The target is an HNH endonuclease signature motif containing protein from Negativicutes.

Target sequence: MLISCPYCGRMHPMGYVCPKKPKHKWYRKERGQNERFRSSAAWQKKRMEILQRDHYLCRICLEDEHRLNNNDLQIHHITPLDRDFSQRLDTNNLISLCSRHHDEAEHGIIPADRLRQLAIVSPRLPDLKEPAKP

Starting minibinder sequence: MSEEEFLEEVKKLIKEPSKERMEKVIKMIEENKISDESKFKSLEMFAEAIGKGNKEAKKIYQIVGNALLKQ

In silico complex, binder last:
Amino acid sequence: MLISCPYCGRMHPMGYVCPKKPKHKWYRKERGQNERFRSSAAWQKKRMEILQRDHYLCRICLEDEHRLNNNDLQIHHITPLDRDFSQRLDTNNLISLCSRHHDEAEHGIIPADRLRQLAIVSPRLPDLKEPAKP
Amino acid sequence: MSEEEFLEEVKKLIKEPSKERMEKVIKMIEENKISDESKFKSLEMFAEAIGKGNKEAKKIYQIVGNALLKQ
């Protein structure tokens, strides 16, 4: 089976080691696996499940910034696929984030522990008895 | 008021927007404690309509959403 290579853009047989791939050996094998997963029906179904759980809102915008943001949502794997593929469909490893917060989560700006706390509970609206706002 | 009544009025507001329907929904929010579950269900209705290209739903979403957050 041939798959698209993210490093060189060419088609390779599954299991082929692209010369442009970083030299960590487990990364090569998991790369093709991740691409097949992201295109799978199982992922598309799970993605919709997580969006519904999160009410089509970015969870960080809602819970930490107290804003309703349903734009540009992506489903983030809190433990990345490359680190532990077995968690790829775990509801508690998945959370809806807008593009900005998804990028921040991938770069470690948003702590993984915070994301896990949010993913294991239903979304909560902020307390609207907040004291004086001008 | 039952929360089913609230969700039905939100559905009507999205389907046939009007000043009267908006005022009714806002009044329901102001006069009743609405559970987080029902608040989220109403926000999902707006998100679905917005995703289908309903530009009026986008405006309504912010108004109703802000009222729900302030409750």

Every structure here, and every gain, loss or tie, is a computational estimate rather than a measurement.

With the binder changes lysine 39 to isoleucine and phenylalanine 40 to aspartate, predicted affinity for the target falls below that of the starting design, our incumbent. Both positions lie in helix 3, where Lys39 rests against target Leu125 and Phe40 against target His55, Leu57, Leu62 and Pro123 through Leu125. The new design has no reliable placement on the target, and either change could be responsible.

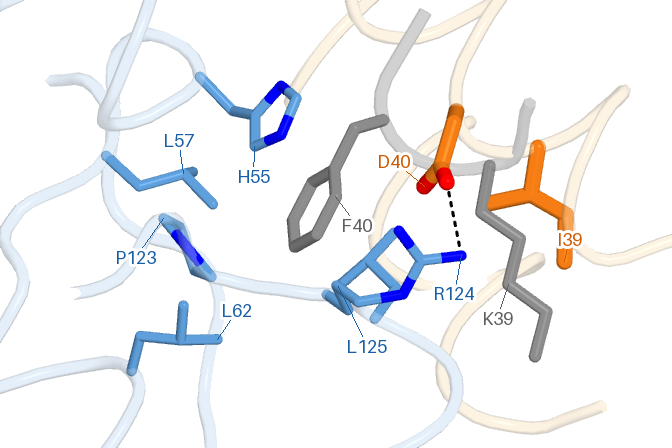
Lysine 39 to isoleucine and phenylalanine 40 to aspartate near target His55 and Leu125, with old side chains gray, new ones orange and target residues blue. Only one of the repeated predictions is pictured each time, with dashes for its possible hydrogen bonds; a bond that most other predictions lack is treated as absent in the text.

Modelled binding after changing glutamate 44 to leucine and glutamine 62 to valine deteriorates. In the incumbent, Glu44 in helix 3 hydrogen-bonds to target His55, while Gln62 in helix 4 has no consistent partner. Leucine's side chain cannot make that bond, which may matter, but the new complex is too uncertain to tell.

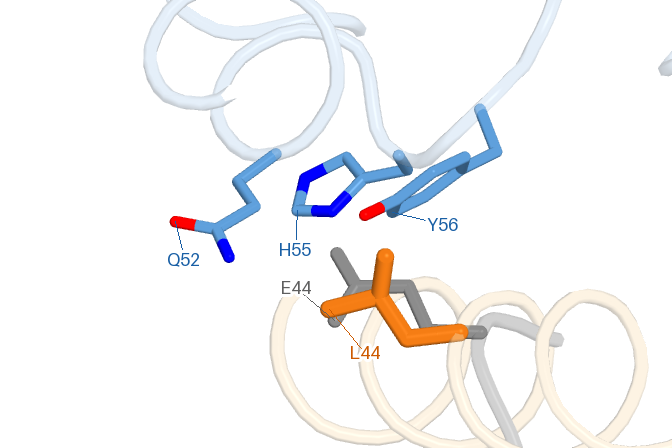
Glutamate 44 to leucine, overlaid near target Gln52, His55 and Tyr56.

Let's talk about leucine 69 to tyrosine. It is predicted to hurt binding. Binder Leu69, in helix 4, nestles against target Leu68, Pro126 and Leu128. This nonpolar patch may not accommodate a larger ring with a polar tip, though the tyrosine's position cannot be established.

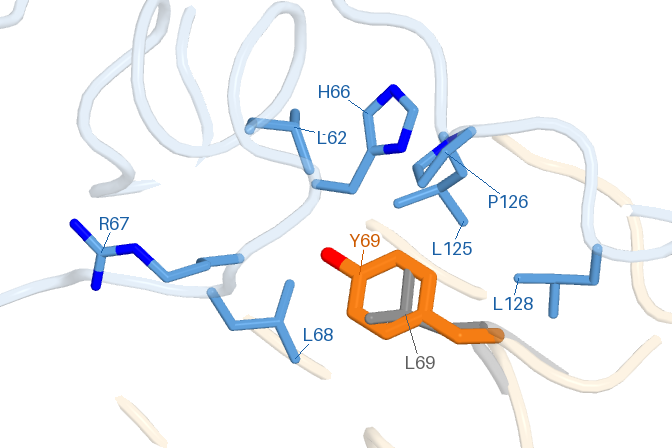
Leucine 69 to tyrosine, overlaid near target Leu68, Pro126 and Leu128.

Against the incumbent, methionine 22 to leucine with aspartate 36 to arginine likely wins on predicted binding, by a wide margin. Position 22, in helix 2, makes no lasting target contact in either design. In helix 3, Asp36 only grazes target Leu125, whereas Arg36 lies against it and hydrogen-bonds to its backbone. Binder Lys58 also engages target Asn70, and binder Tyr61 bonds to the backbone of target His55. Arginine's reach plausibly helps, although it is not tested alone. Both changes carry forward.

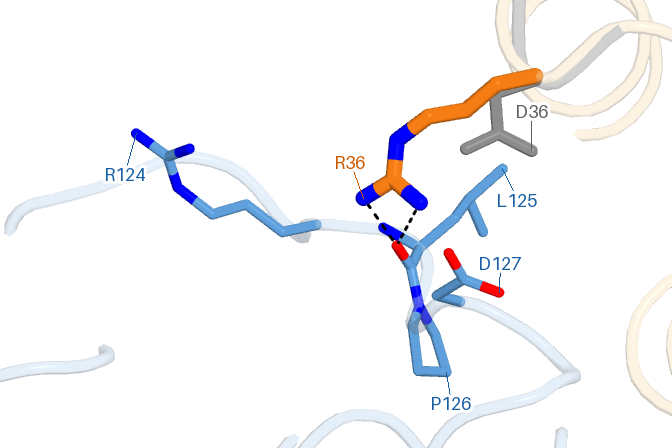
Aspartate 36 to arginine, overlaid near target Arg124, Leu125 and Pro126.

As long as glutamate 44 to lysine and glutamate 48 to lysine are included together, the binder is expected to track the incumbent closely. Before and after, position 44 leans on target His55 and position 48 brushes target Gln52. These helix 3 sites seem not to require negative charge. The incumbent stays.

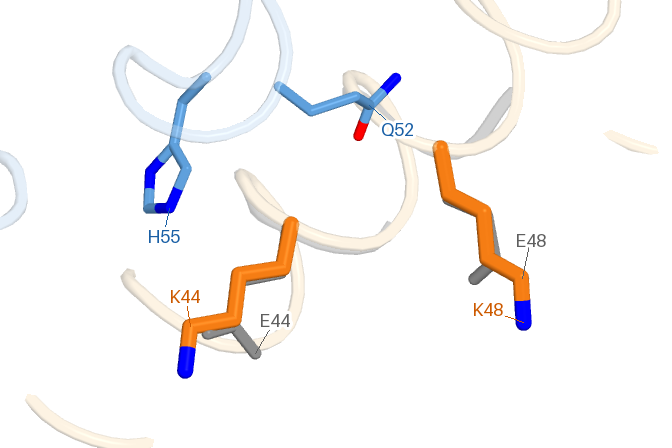
Glutamate 44 to lysine and glutamate 48 to lysine beside target Gln52 and His55.

Basically, arginine 36 to glutamate with lysine 39 to arginine leaves computed binding about where it is. Glu36 trades the bond to the target's Leu125 backbone for a salt bridge with target Arg124. Arg39 keeps lysine's contact with target Leu125 and adds a bond to the backbone of neighbouring Pro126. Gains may offset losses here, and neither change is kept.

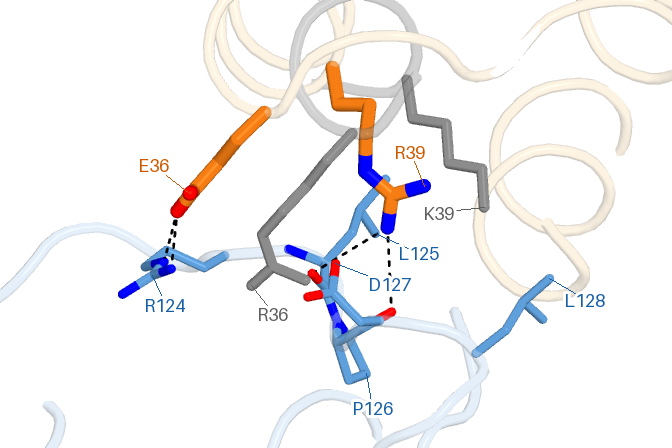
Arginine 36 to glutamate and lysine 39 to arginine beside target Arg124, Leu125 and Pro126.

With phenylalanine 40 to aspartate alone, the binder's predicted affinity rises. Phe40 sits against target His55 and Leu125, while Asp40 only skims these residues, Pro123 and Arg124. The contacts do not readily explain the gain, though a negative charge might ease the new proximity of two positive ones, binder Arg36 and target Arg124. The change is kept. It was also part of the first, losing design, so a paired change can deserve a separate test on a newer incumbent.

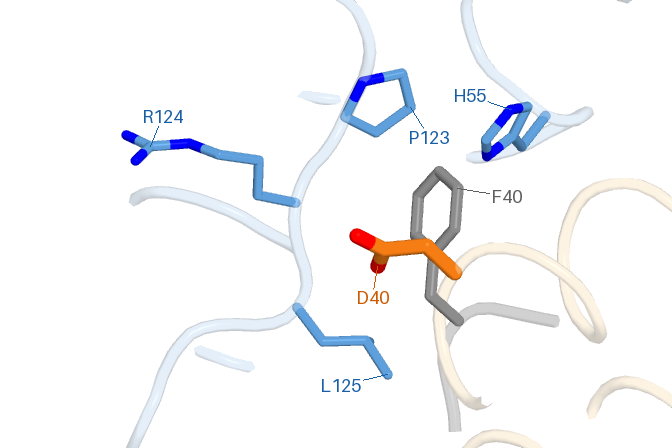
Phenylalanine 40 to aspartate among target His55, Pro123, Arg124 and Leu125.

After alanine 47 to phenylalanine, modelled binding deteriorates sharply. Ala47, in helix 3, touches target His55 and bonds through its backbone to target Gln52. Such a close approach may leave no room for a ring, and the new design finds no dependable binding position.

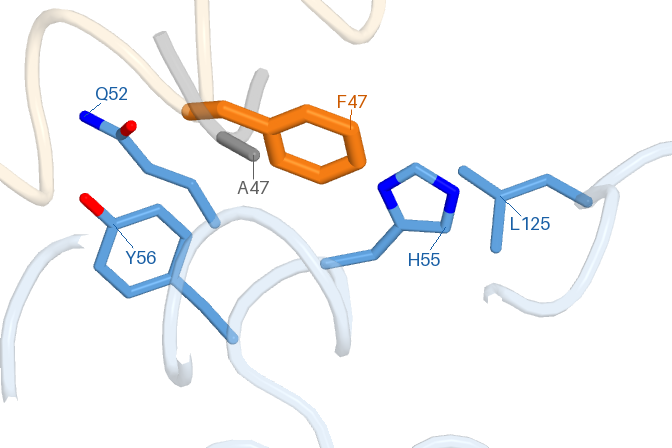
Alanine 47 to phenylalanine near target Gln52, His55 and Tyr56.

Now consider lysine 41 to valine with tyrosine 61 to tryptophan. The pair helps predicted binding, and both changes carry forward. Position 41, in helix 3, has no regular target partner either way. In helix 4, Tyr61 bonds to the target's His55 backbone and touches its Leu57 and Asn70, whereas Trp61 lies against target Leu68 and Leu125. Binder Gln62 gains a hydrogen bond to target Asn70, and binder Asn66 one to the target's Leu68 backbone. A broad ring spanning two leucines is a plausible source of the gain, but this design cannot separate the changes.

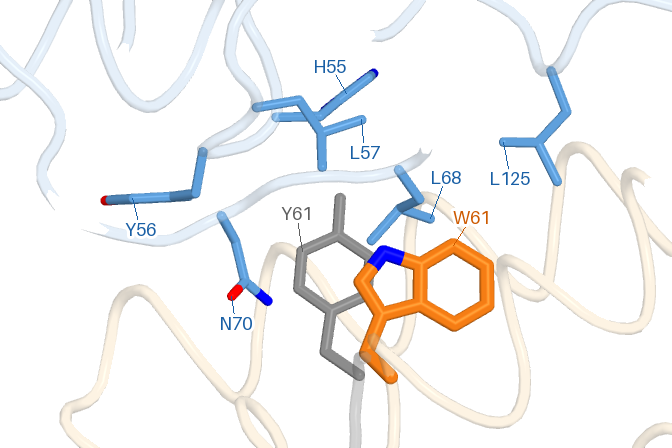
Tyrosine 61 to tryptophan among target His55, Leu68, Asn70 and Leu125.

Against this incumbent, tryptophan 61 to serine likely loses on predicted binding. Tryptophan's packing with target Leu68 and Leu125 gives way to faint contact with target Leu68 and Asn70. Small, polar serine presumably covers this nonpolar surface poorly, even though binder Lys39 and Leu43 now reach target Leu125.

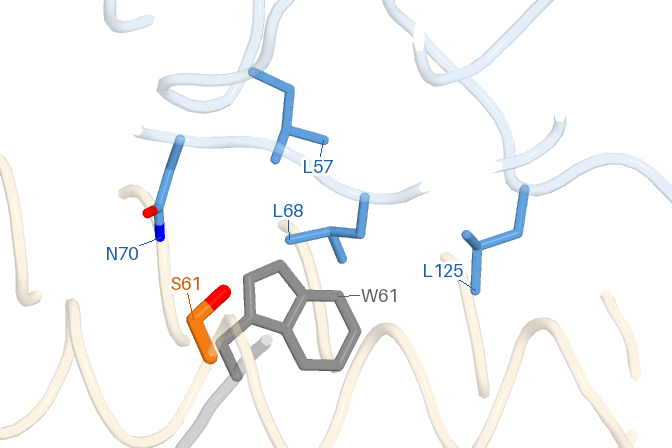
Tryptophan 61 to serine near target Leu68, Asn70 and Leu125.

When lysine 58 to glutamate and leucine 68 to alanine are included, the binder is expected to fall far short of the incumbent. Both sit in helix 4. Glu58 still hydrogen-bonds to target Asn70 but lacks lysine's packing there, and Ala68 scarcely reaches target Leu125, the leucine's partner. Binder Gln62 also loses its bonds to the backbone of target Leu68 and Asn70. Either change might loosen the helix's hold.

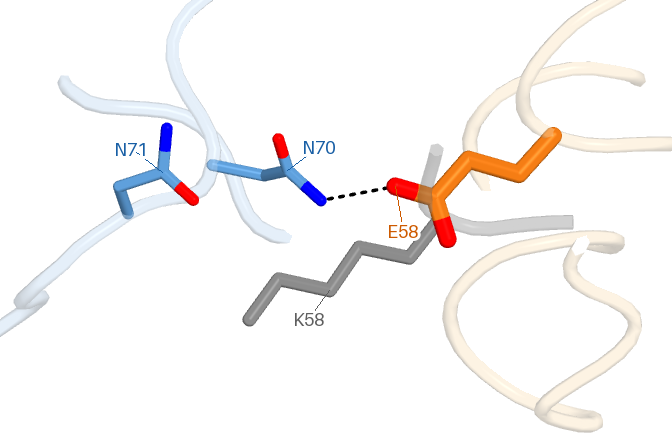
Lysine 58 to glutamate beside target Asn70 and Asn71.

Basically, arginine 36 to leucine with lysine 39 to aspartate pushes computed binding steeply downward. Arg36 lies along target Arg124 and bonds to the target's Leu125 backbone, while Lys39 only brushes that leucine. No trustworthy complex emerges. Unlike the earlier tied pair at these positions, this one leaves neither side chain able to donate a hydrogen bond, which may explain the difference.

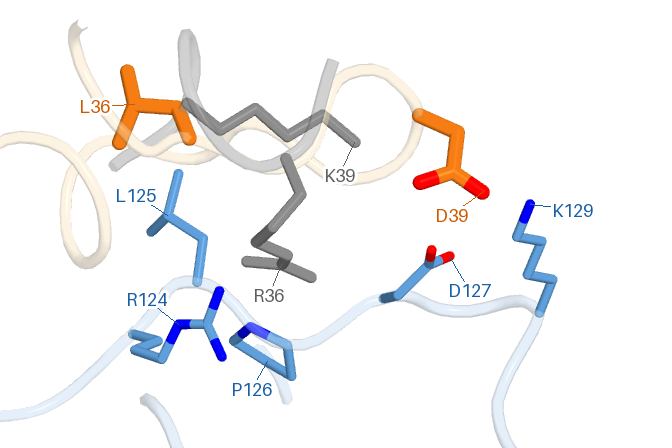
Arginine 36 to leucine and lysine 39 to aspartate, overlaid near target Arg124 and Leu125.

With tryptophan 61 to tyrosine, predicted affinity falls a long way. Tyrosine recovers its bond to the target's His55 backbone and touches target Leu57, Leu68 and Asn70, but misses Leu125. Binder Arg36 also loses its bond to that residue's backbone. Because Val41 remains, this reversal isolates the value of tryptophan, and suggests that spanning the two leucines matters more than tyrosine's hydrogen bond.

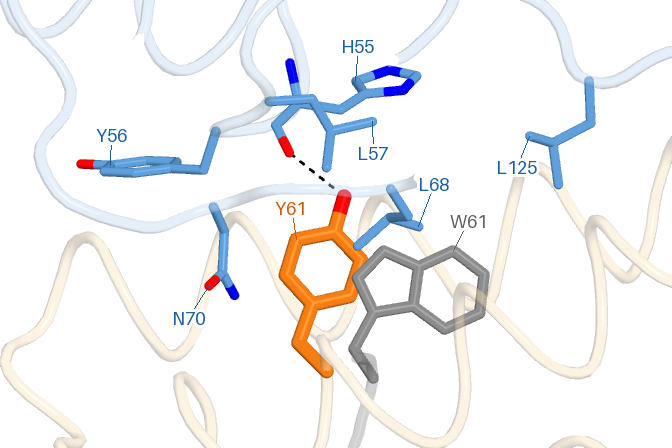
Tryptophan 61 to tyrosine among target His55, Leu57, Leu68 and Leu125.

Modelled binding after arginine 36 to tryptophan deteriorates greatly. The ring makes only glancing contact with target Arg124, and the bond to the target's Leu125 backbone is gone. Bulk appears to be no substitute for a flexible side chain with a polar tip.

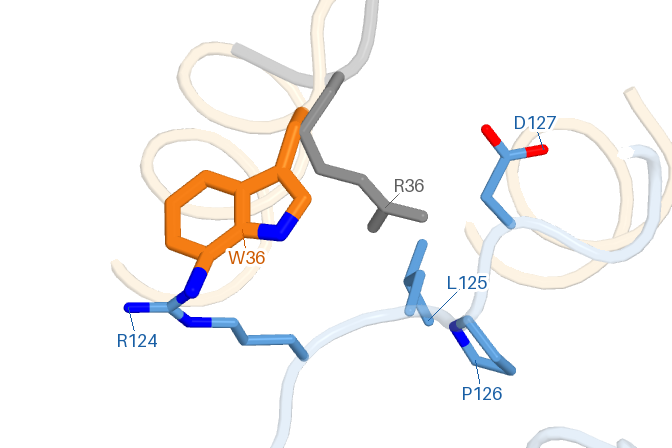
Arginine 36 to tryptophan beside target Arg124 and Leu125.

Let's talk about alanine 47 to isoleucine with tryptophan 61 to phenylalanine. Together they badly hurt predicted binding. Ile47 keeps target His55 and adds Tyr56, while Phe61 keeps target Leu68 but exchanges Leu125 for Leu57. Binder Gln62 lets go of target Leu68. Crowding at 47 and a smaller ring at 61 would each fit earlier results.

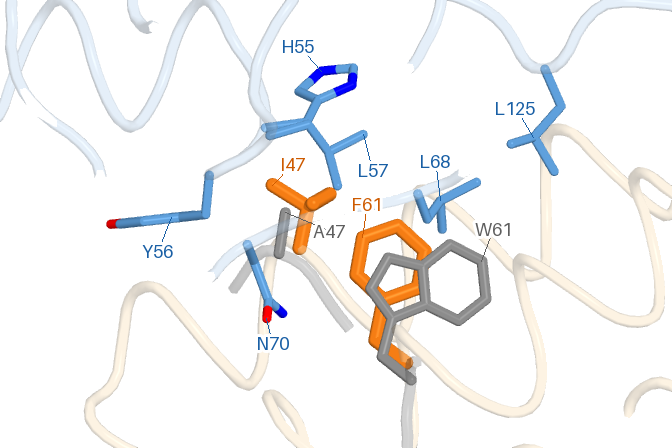
Alanine 47 to isoleucine and tryptophan 61 to phenylalanine near target His55, Tyr56 and Leu68.

Against the incumbent, glycine 51 to glutamate with glutamine 62 to phenylalanine likely loses heavily on computed binding. Gly51, in helix 3, just reaches target Tyr56. Gln62 hydrogen-bonds to the backbone of target Leu68 and Asn70, and to the latter's side chain. Phenylalanine cannot supply those bonds, and glutamate may crowd the tyrosine, but the design's placement is too doubtful to check either idea.

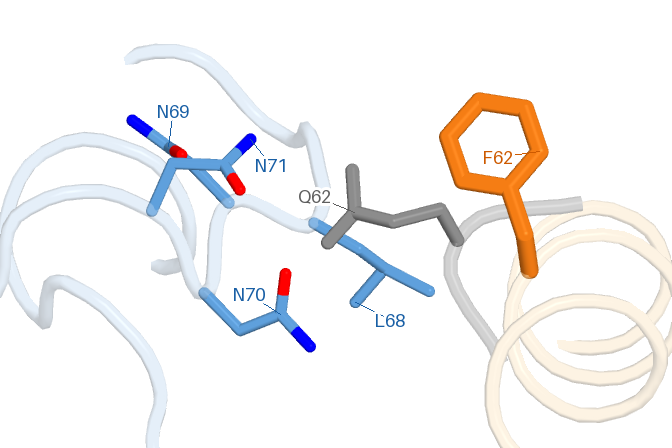
Glutamine 62 to phenylalanine beside target Leu68, Asn69 and Asn70.

As long as it carries arginine 36 to lysine and leucine 43 to phenylalanine, the binder is predicted to trail the incumbent by far. Lys36 retains a positive charge near target Arg124 without arginine's bond to the target backbone. In helix 3, Leu43 touches target His55 and Arg124, whereas Phe43 meets target His55, Leu57, Pro123 and Leu125. Meanwhile binder Trp61 loses target Leu125, and binder Gln62 loses contacts with target Asn70. The new ring may make its contacts at its neighbours' expense.

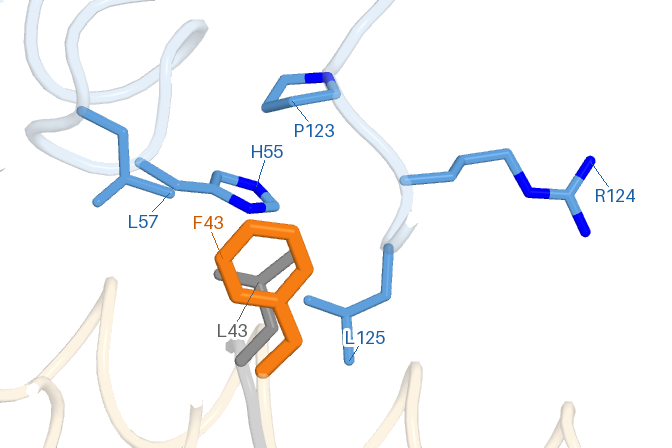
Leucine 43 to phenylalanine among target His55, Leu57, Pro123 and Leu125.

Put simply, leucine 43 to phenylalanine with leucine 69 to alanine drives predicted binding far downward. In the incumbent, Leu69 is tucked among target Leu62, Arg67, Leu68, Leu125 and Pro126. Alanine would probably leave a gap there, but no convincing complex is found, and Phe43 may share the blame.

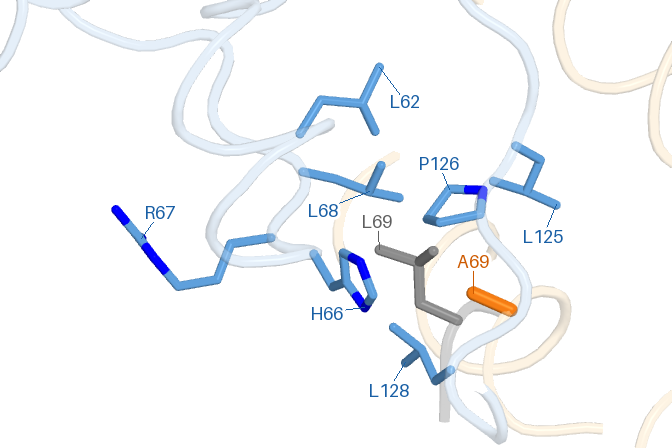
Leucine 69 to alanine among target Leu62, Leu68, Leu125 and Pro126.

With leucine 69 to glutamate, the binder's expected affinity drops steeply. The new contacts cannot be assigned reliably, but burying a charge in the leucine's largely nonpolar surroundings would probably be costly. Together with the tyrosine result, this suggests a site suited to a medium-sized hydrophobic side chain.

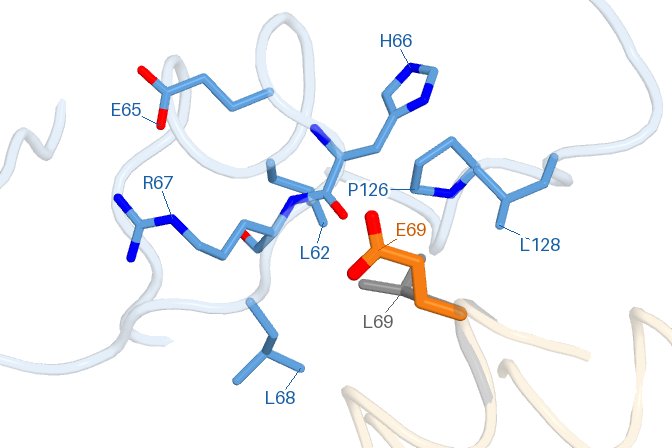
Leucine 69 to glutamate, overlaid near target Leu62, Arg67, Leu68 and Pro126.

The best design overall combines methionine 22 to leucine, aspartate 36 to arginine, phenylalanine 40 to aspartate, lysine 41 to valine and tyrosine 61 to tryptophan. It is predicted to bind far better than the starting design, and its interface is modelled with confidence.

Final sequence: MSEEEFLEEVKKLIKEPSKERLEKVIKMIEENKISRESKDVSLEMFAEAIGKGNKEAKKIWQIVGNALLKQ

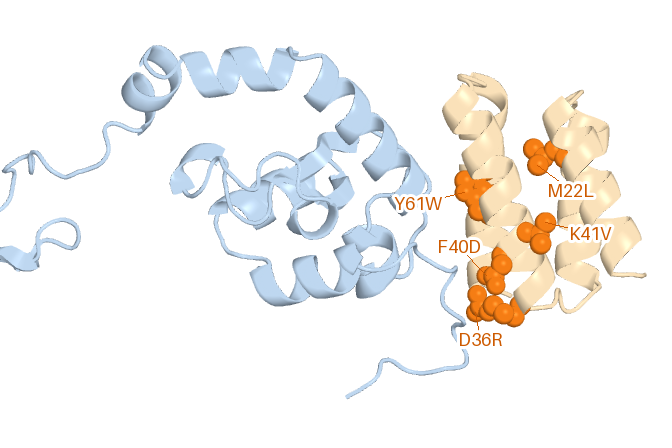
The whole final complex, with the target pale blue, the binder pale orange and side chains that differ from the start as orange spheres.

The predictions favor a binder that lays helices 3 and 4 against the target's loops. On helix 4, they favor tryptophan at 61 to span target Leu68 and Leu125, and leucine at 69 to fill the adjoining nonpolar patch. Binder Gln62 and Asn66 supply amide hydrogen bonds to the target's Leu68 to Asn70 stretch. Binder Lys58 and Leu68 also look worth keeping, though they are tested only together.

On helix 3, they favor arginine at 36 to reach the target's Leu125 backbone, with glutamate at 36 plus arginine at 39 a comparable option in an earlier design. They prefer aspartate at 40, which forms a salt bridge with target Arg124 in the final complex, and a small residue at 47. Positions 44 and 48 appear to tolerate a joint charge reversal.

The changes to avoid are smaller side chains at 61, tyrosine or glutamate at 69, tryptophan at 36 and bulk at 47. Phenylalanine at 43 or 62 also looks unfavorable, although that evidence comes only from paired changes.